User: The target is a response regulator from the Bacillus cereus group, possibly just one domain of it.

Target sequence: MQKVVLGMKYEPFYKFFLDHFQGDFDICETNINKFEDVNTYVSQYKPEVLIFAEQFLEFEDEDNKDEKIIELIKSLSKNIRVCYMCIRNIDDPFFDQLKELGITDIFYTPEIDMNRIKQQLKKRANKDNVVFYGTTEPIK

Starting nanobody, numbered sequentially like the target: QVQLVETGGGLVQPGGSLRLSCTASGFPISRYAMTWYRQAPGKQRELVAVILGSDGDTNYTDSVRGRFTISRDNTKNMVYLQMNSLKPEDTAVYYCNVIKNDSWGQGTQVTVSS

Predicted complex (target, then binder):
Amino acid sequence: MQKVVLGMKYEPFYKFFLDHFQGDFDICETNINKFEDVNTYVSQYKPEVLIFAEQFLEFEDEDNKDEKIIELIKSLSKNIRVCYMCIRNIDDPFFDQLKELGITDIFYTPEIDMNRIKQQLKKRANKDNVVFYGTTEPIK
Amino acid sequence: QVQLVETGGGLVQPGGSLRLSCTASGFPISRYAMTWYRQAPGKQRELVAVILGSDGDTNYTDSVRGRFTISRDNTKNMVYLQMNSLKPEDTAVYYCNVIKNDSWGQGTQVTVSS
């Protein structure tokens, strides 16, 4: 089973991943509140998958969030599959920057569908995953 | 416009029960994760419960697990929080929200006191 680090606050969303990913992935038990702590846990556990949810983390510098996320991704081993979760418009230019870094798994909608996330991560990372932005329109 | 109106708060003795209601307008709750938060005086707002739009699965912060139940009625576009075995520590203003929305309603006051 692939080892996963959850870059998100423990309560209450973390337990959805534990419950739904049971039997398919090995979720490292972590409690990450701040974005700035994510790399420490990745370095400690050396996962195959990082699921990173910007909406479920505190950022020290919200004004430079995009730049800080890019810095984190550049610092990670190329062997780590990054699954990026966010709530952004589909036309956000940030997604082009993520594609340039080789990020293959993006979920940009407020709909949180554990089975869809799990099924996508069970498949090999490829360019088709990079264009997956969710299935629902943003809340207006 | 997205609007969320919380009702059902009040004064209750320790061990008592309350049911909070949240009326949502401007969007269908069935498609989104809906949440309850609370804020006690002098403290940061904290997430209490969530219900997923996709399958209706629920989860809770540890301090309320087993005592609180989030539910929804998609037909009425309403979310509920059933609060049982209430403790003084549950005293707070309770807010419902949807994960994308940064606007908060006025909330509903829950006070647990003898």

All structures and outcomes here are computed predictions, with nothing measured by experiment.

What does L52I in the binder's CDR2 do in the first round?

Expert: It ranks worse, so the starting design remains the reference. Leu52 rests against the target's Phe16 and Ile112, whereas the isoleucine variant has no reliable predicted placement. Both residues are hydrophobic, which suggests the problem is shape: isoleucine branches closer to the backbone.

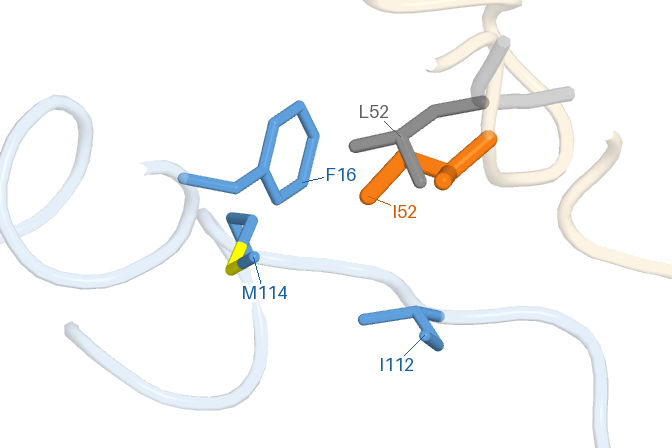
L52I near the target's Phe16, Ile112 and Met114, with the old side chain gray, the new one orange and target residues blue. Dashes in these pictures mark polar contacts in a single prediction; some don't hold up in repeat predictions, and the text doesn't count them.

User: What about D57S, in the same loop?

Expert: This ranks better and becomes the reference. Asp57 lies against the target's Phe16 and hydrogen bonds to His20. Serine keeps the Phe16 contact, while the binder's Asp55 takes over the bond to His20 and its Arg31 gains a salt bridge to the target's Glu111. A small neutral residue may suit the aromatic neighbor better than a charged one.

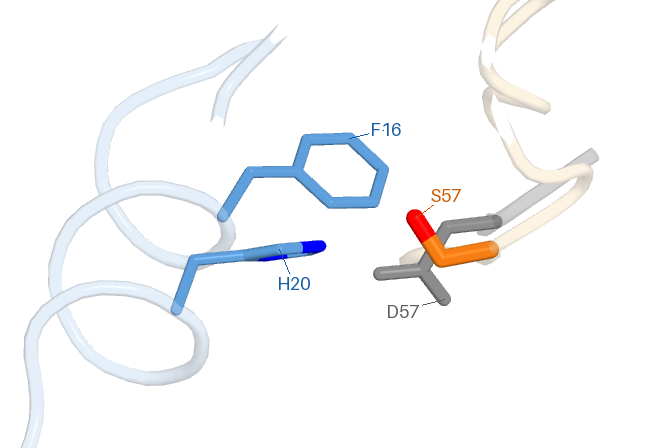
D57S beside the target's Phe16 and His20.

User: And R31N/S57M/N59D together?

Expert: The variant ranks far worse and is dropped. In the reference, Arg31 pairs with the target's Glu111, Ser57 meets Phe16, and Asn59 lies against Lys15 and Phe16. The mutations remove a positive charge, add bulk and put an acid by the aromatic ring. With no dependable model of the new complex, none can be singled out.

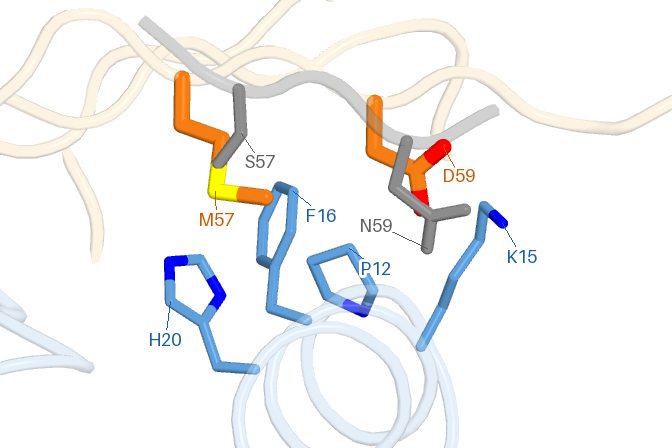
N59D and S57M with the target's Pro12, Lys15, Phe16 and His20.

User: How does Y32L in CDR1 fare?

Expert: It ranks better, and Leu32 is carried forward. Tyr32 touches the target's Pro110 and Ile139, while leucine in this model keeps only Pro110. Leucine's nonpolar side chain suits a proline ring, but the contacts alone don't explain the gain.

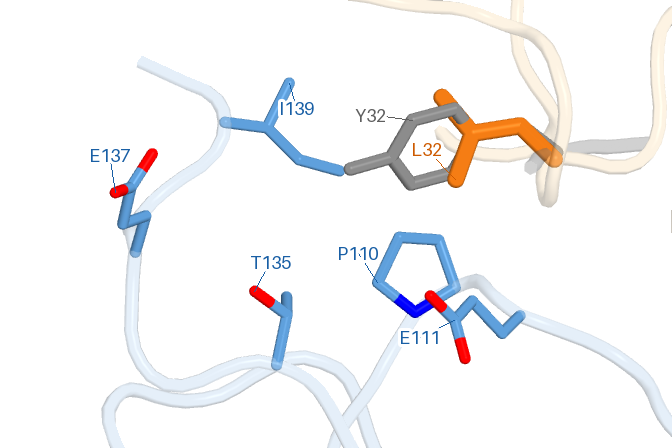
Y32L among the target's Pro110, Glu111, Thr135, Glu137 and Ile139.

User: What if that position then changes by L32E?

Expert: The design ranks worse, so leucine stays. Where Leu32 sits firmly against the target's Pro110, glutamate only grazes it. A carboxylate is probably a poor partner for that nonpolar ring, especially with the acidic Glu111 next along the target chain.

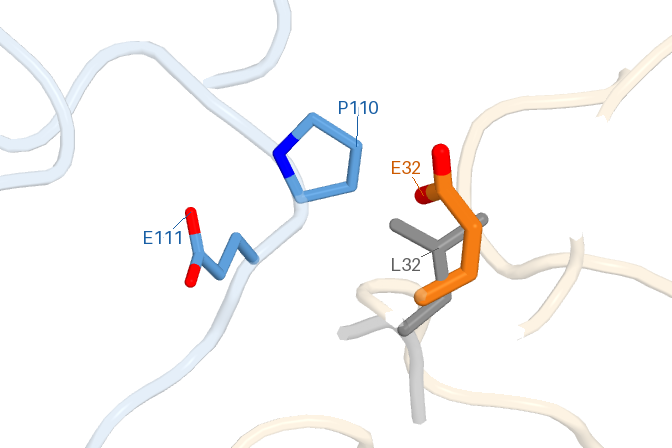
L32E next to the target's Pro110 and Glu111.

User: Next is A33R/S54A/D55L, across CDR1 and CDR2.

Expert: That ranks far worse, with no trustworthy arrangement of the complex. In the reference, Ala33 just brushes the target's Pro110 and Ile112. Ser54 hydrogen bonds to the Ile112 backbone and touches Asp113, and Asp55 bonds to His20. Alanine and leucine side chains cannot make those bonds, and arginine may crowd position 33, so several causes are possible.

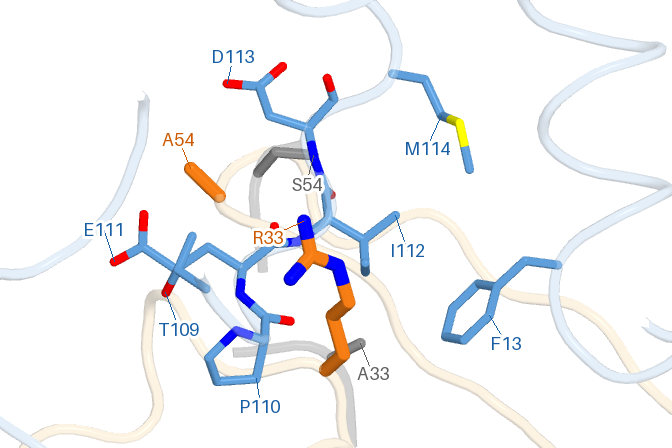
A33R and S54A laid onto the reference pose, near the target's Phe13 and Thr109 through Met114.

User: What happens with R31H/A33L/T58Y?

Expert: It also ranks far worse, and the variant cannot be placed with confidence. Histidine is unlikely to preserve Arg31's salt bridge with the target's Glu111. Ala33 and Thr58 only skim the target, at Pro110 and Ile112 and at Phe16 respectively, but light contact need not mean room for larger residues. The individual effects can't be separated.

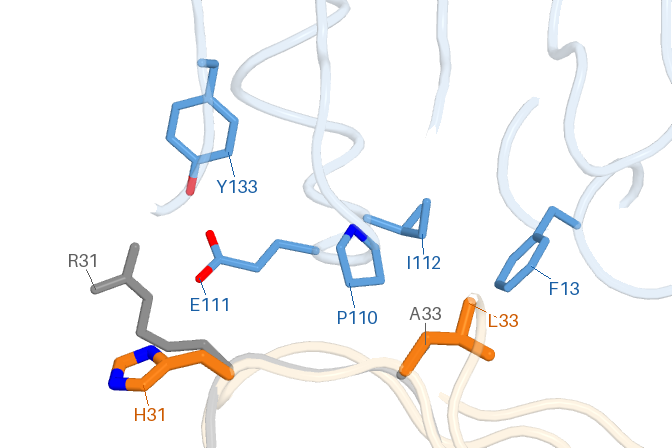
R31H and A33L overlaid on the reference pose, with the target's Phe13, Pro110, Glu111, Ile112 and Tyr133.

User: And V50L by itself, in CDR2?

Expert: The design ranks far worse. Val50 nestles against the target's Phe13 and Phe16, and with leucine no convincing complex is predicted. The chemistry is still hydrophobic, so the likely explanation is that the longer side chain doesn't fit against those rings.

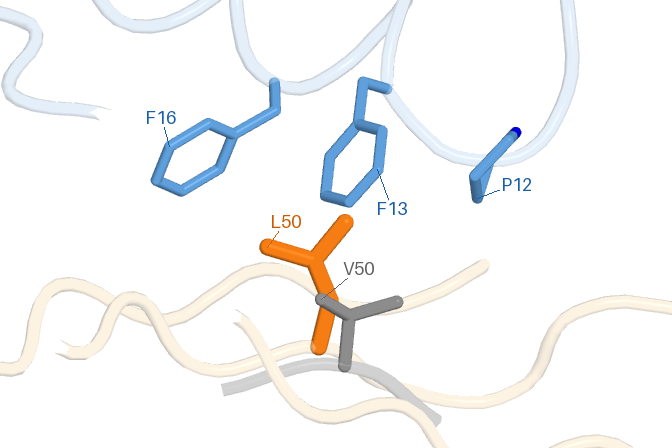
V50L facing the target's Pro12, Phe13 and Phe16.

User: How about F27L/R31K/S54D?

Expert: Far worse is how this one ranks, with its position on the target uncertain. The reference has Phe27 against the target's Pro138 and Ile139, Arg31 paired with Glu111, and Ser54 bonded to the Ile112 backbone. Lysine keeps the charge, but leucine offers less surface than phenylalanine, and aspartate would bring an acid close to the target's Asp113. Any of the mutations could contribute.

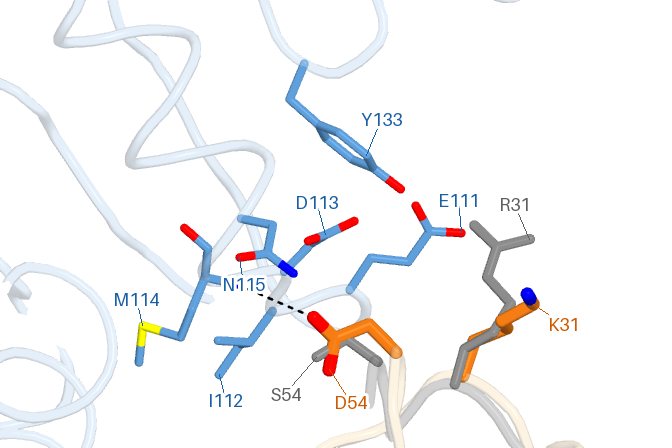
S54D and R31K with the target's Glu111 through Asn115 and Tyr133.

User: What does D102K in CDR3 do?

Expert: It ranks better and joins the reference. Neither aspartate nor lysine makes a consistent contact with the target here, and the binder's Val50 even loses its contact with Phe13. An effect on overall charge or loop shape is possible, but the contacts don't account for the result.

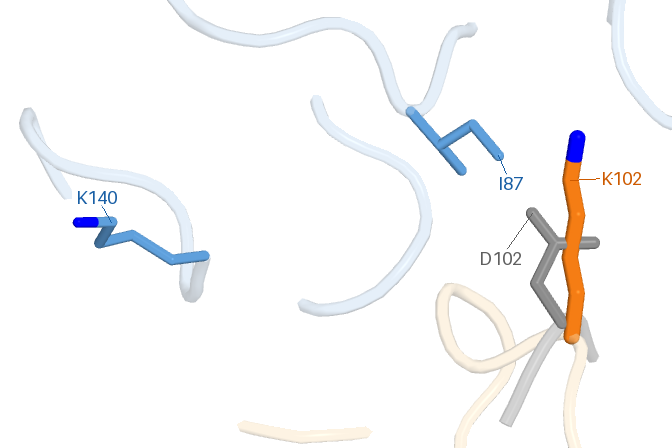
D102K shown with the target's Ile87 and Lys140.

User: And S54E, back in CDR2?

Expert: This round ranks far worse, and serine is kept. Glutamate still touches the target's Asp113, but it loses Ser54's hydrogen bond to the Ile112 backbone and sets one negative charge beside another. Both changes plausibly hurt. They also fit the earlier variants carrying alanine or aspartate here, though those had other mutations.

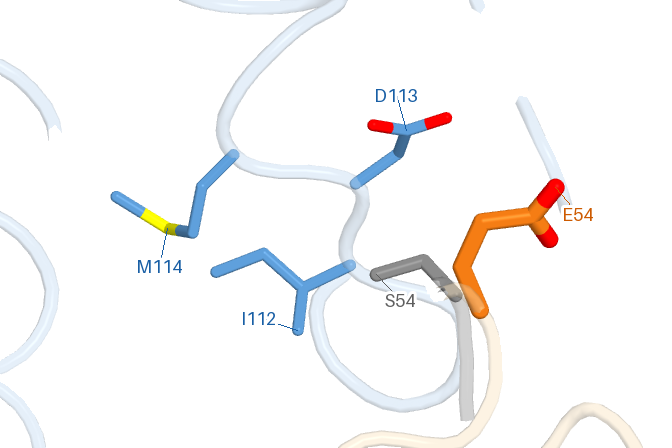
S54E beside the target's Ile112, Asp113 and Met114.

User: What comes of L32I/L52I/S57P?

Expert: The combination ranks far worse, and the binder shifts on the target. Leu32, which in the current reference reaches both Pro110 and Ile139, gives way to an isoleucine that hardly meets Pro110. Ile52 adds Ile112 to leucine's contacts with Phe13 and Phe16, and Pro57 presses on Phe16, which serine now only brushes.

However, the binder's Ala33 loses a backbone hydrogen bond with Pro110, and Ser54 loses both Ile112 and Asp113. The extra packing apparently cannot make up for these losses. L52I already ranks worse alone, but its share here is unknown.

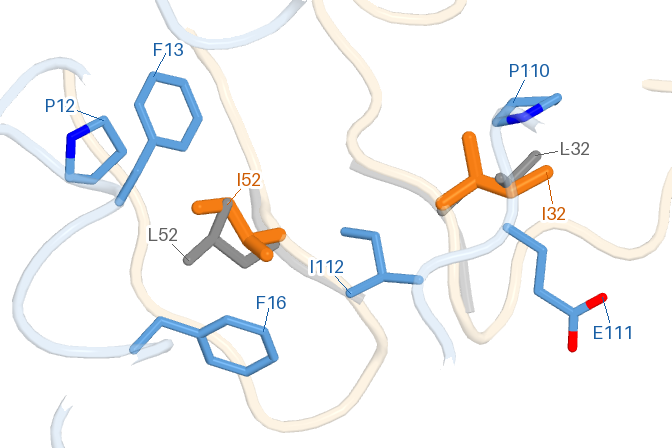
L52I and L32I, with the old binder laid onto the new pose, near the target's Pro12, Phe13, Phe16 and Pro110 through Ile112.

User: What about I99T in CDR3?

Expert: It ranks far worse and yields no dependable complex. Ile99 lies against the target's Phe13 and Phe56. Threonine has the same branching near the backbone but is smaller and polar, so this aromatic patch seems to need isoleucine's hydrophobic bulk.

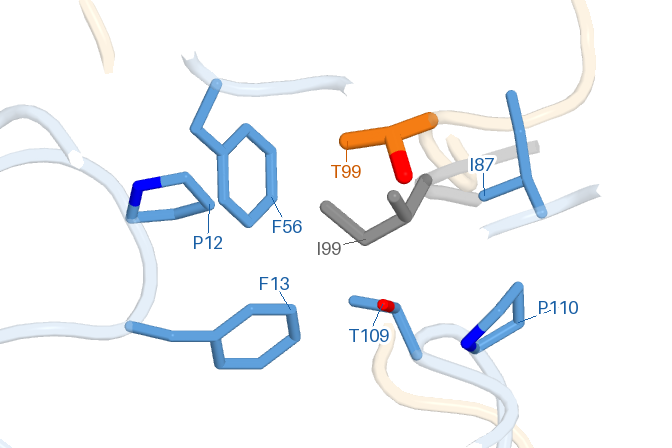
I99T laid onto the reference pose, among the target's Pro12, Phe13, Phe56, Ile87, Thr109 and Pro110.

User: How does P28T/R31V/N101R turn out?

Expert: The variant ranks better, and all three mutations enter the reference. Position 28 has no lasting target contact before or after. Val31 touches Glu111, as Arg31 does in the outgoing reference, where the salt bridge is already absent. Asn101 has no regular partner, but arginine reaches the target's Ile139 and hydrogen bonds to the Lys140 backbone.

The binder's Val98 and Ile99 also gain contact with Pro110, and Lys100 bonds to the backbone of the target's Gln55. A more fully engaged CDR3 is a plausible explanation, though no mutation is tested alone.

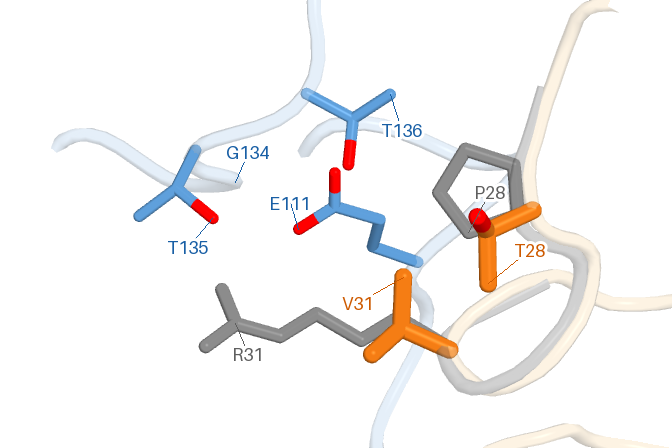
R31V and P28T near the target's Glu111, Gly134, Thr135 and Thr136.

User: And N59I in CDR2?

Expert: It ranks far worse, with the binder settling differently. Asn59 lies against the target's Pro12, Lys15 and Phe16 and hydrogen bonds to Asp19. Isoleucine trades Lys15 for Phe13 and cannot bond to Asp19.

New contacts form between the binder's Leu47 and Phe13, Ser54 and Glu111, and Ser57 and Phe16. Yet Ala33 loses its bond to Pro110, Val50 leaves Phe16, and Ser54 leaves Asp113. Asparagine's neutral amide may help hold the whole interface in register.

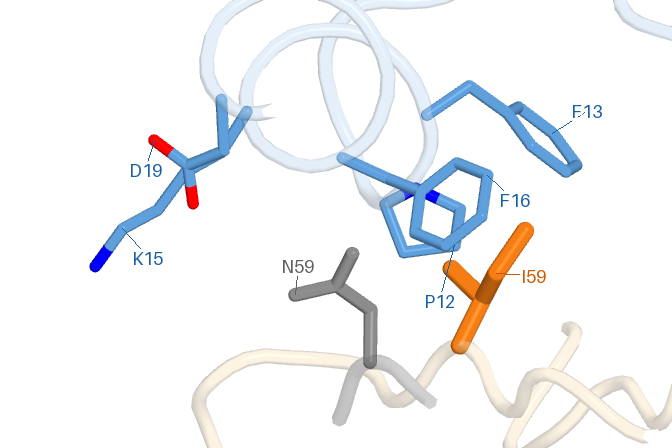
N59I with the target's Pro12, Phe13, Lys15, Phe16 and Asp19.

User: What does A33W do in CDR1?

Expert: The design ranks far worse and has no credible placement. Ala33's backbone hydrogen bonds to that of the target's Pro110, which requires the chains to come close. Tryptophan probably blocks that approach, as arginine and leucine may in the earlier combinations.

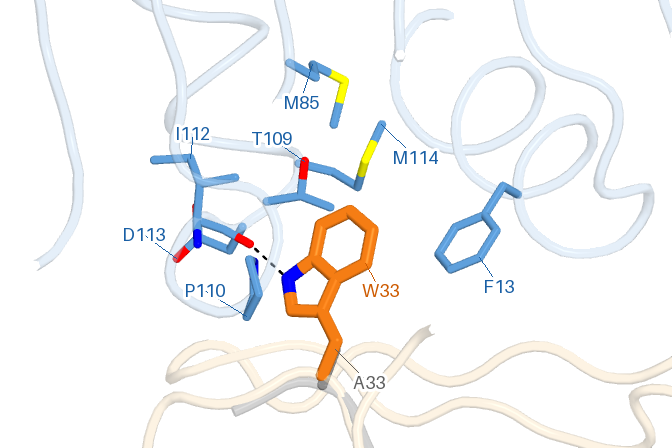
A33W among the target's Phe13, Met85, Thr109, Pro110, Ile112, Asp113 and Met114.

User: And A33G?

Expert: Glycine ranks far worse too, again without a reliable complex. It could in principle make the same backbone bond to the target's Pro110, so crowding cannot be the whole story at this position. Alanine's methyl group may fill a small space or steady the backbone.

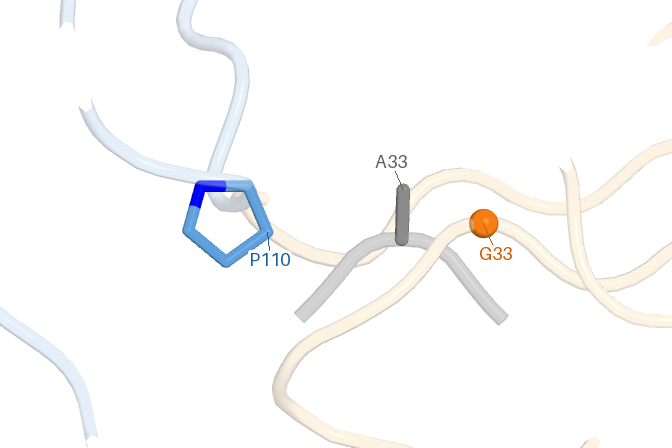
A33G next to the target's Pro110.

User: What about V31Y/L32G/T58V?

Expert: It ranks far worse, leaving the reference unchanged and the variant's placement unresolved. Val31 contacts the target's Glu111, Leu32 covers Pro110 and Ile139, and Thr58 only grazes Phe16. Glycine removes the side chain that does the packing at 32, making it a reasonable suspect, but the bulkier Tyr31 or the nonpolar Val58 could also matter.

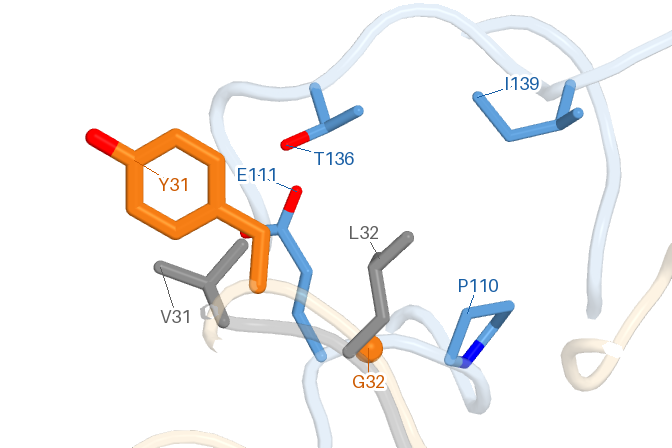
V31Y and L32G overlaid on the reference pose, with the target's Pro110, Glu111, Thr136 and Ile139.

User: Which design ranks best overall?

Expert: The one carrying P28T/R31V/Y32L/D57S/N101R/D102K. It ranks far better than the start and has a confidently predicted interface, although whether it really binds is unknown.

Final sequence: QVQLVETGGGLVQPGGSLRLSCTASGFTISVLAMTWYRQAPGKQRELVAVILGSDGSTNYTDSVRGRFTISRDNTKNMVYLQMNSLKPEDTAVYYCNVIKRKSWGQGTQVTVSS

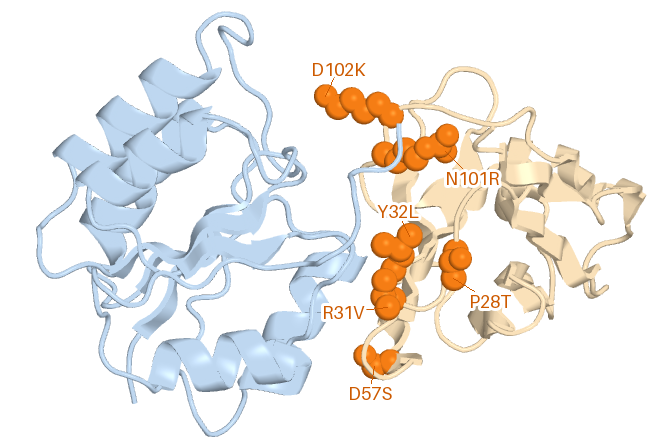
The whole final complex, with the target pale blue, the binder pale orange and the side chains that differ from the start as orange spheres.

User: So what does this target want from a binder?

Expert: The predictions favor closely fitted hydrophobic side chains on its nonpolar patches. The binder's Val50 and Leu52 cover the target's Phe16, Leu47 meets Pro12, and Ile99 lies against Phe13, Phe56, Thr109 and Pro110. Leu32 spans Pro110 and Ile139, helped by Val98 at the former and Val2 and Phe27 at the latter.

They also favor specific hydrogen bonds around that packing. Position 33 suits alanine, with its backbone bonded to the target's Pro110. Position 54 suits serine, which bonds to the Ile112 backbone, and 59 suits asparagine, which reaches Asp19. A small neutral serine does well at 57, leaving the target's His20 to the binder's Asp55.

At the edges, the best model pairs the binder's Asp62 with the target's Lys15, and its Lys100 and Arg101 with the backbones of Gln55 and Lys140, though these contacts are not tested individually. Lysine is favored over aspartate at 102 for reasons that remain unclear.

The predictions argue against glutamate at 32 or 54, either bulk or glycine at 33, a smaller polar residue at 99, and a hydrophobic replacement for Asn59. Even swaps as mild as V50L and L52I rank worse, so shape appears to matter here as much as chemistry.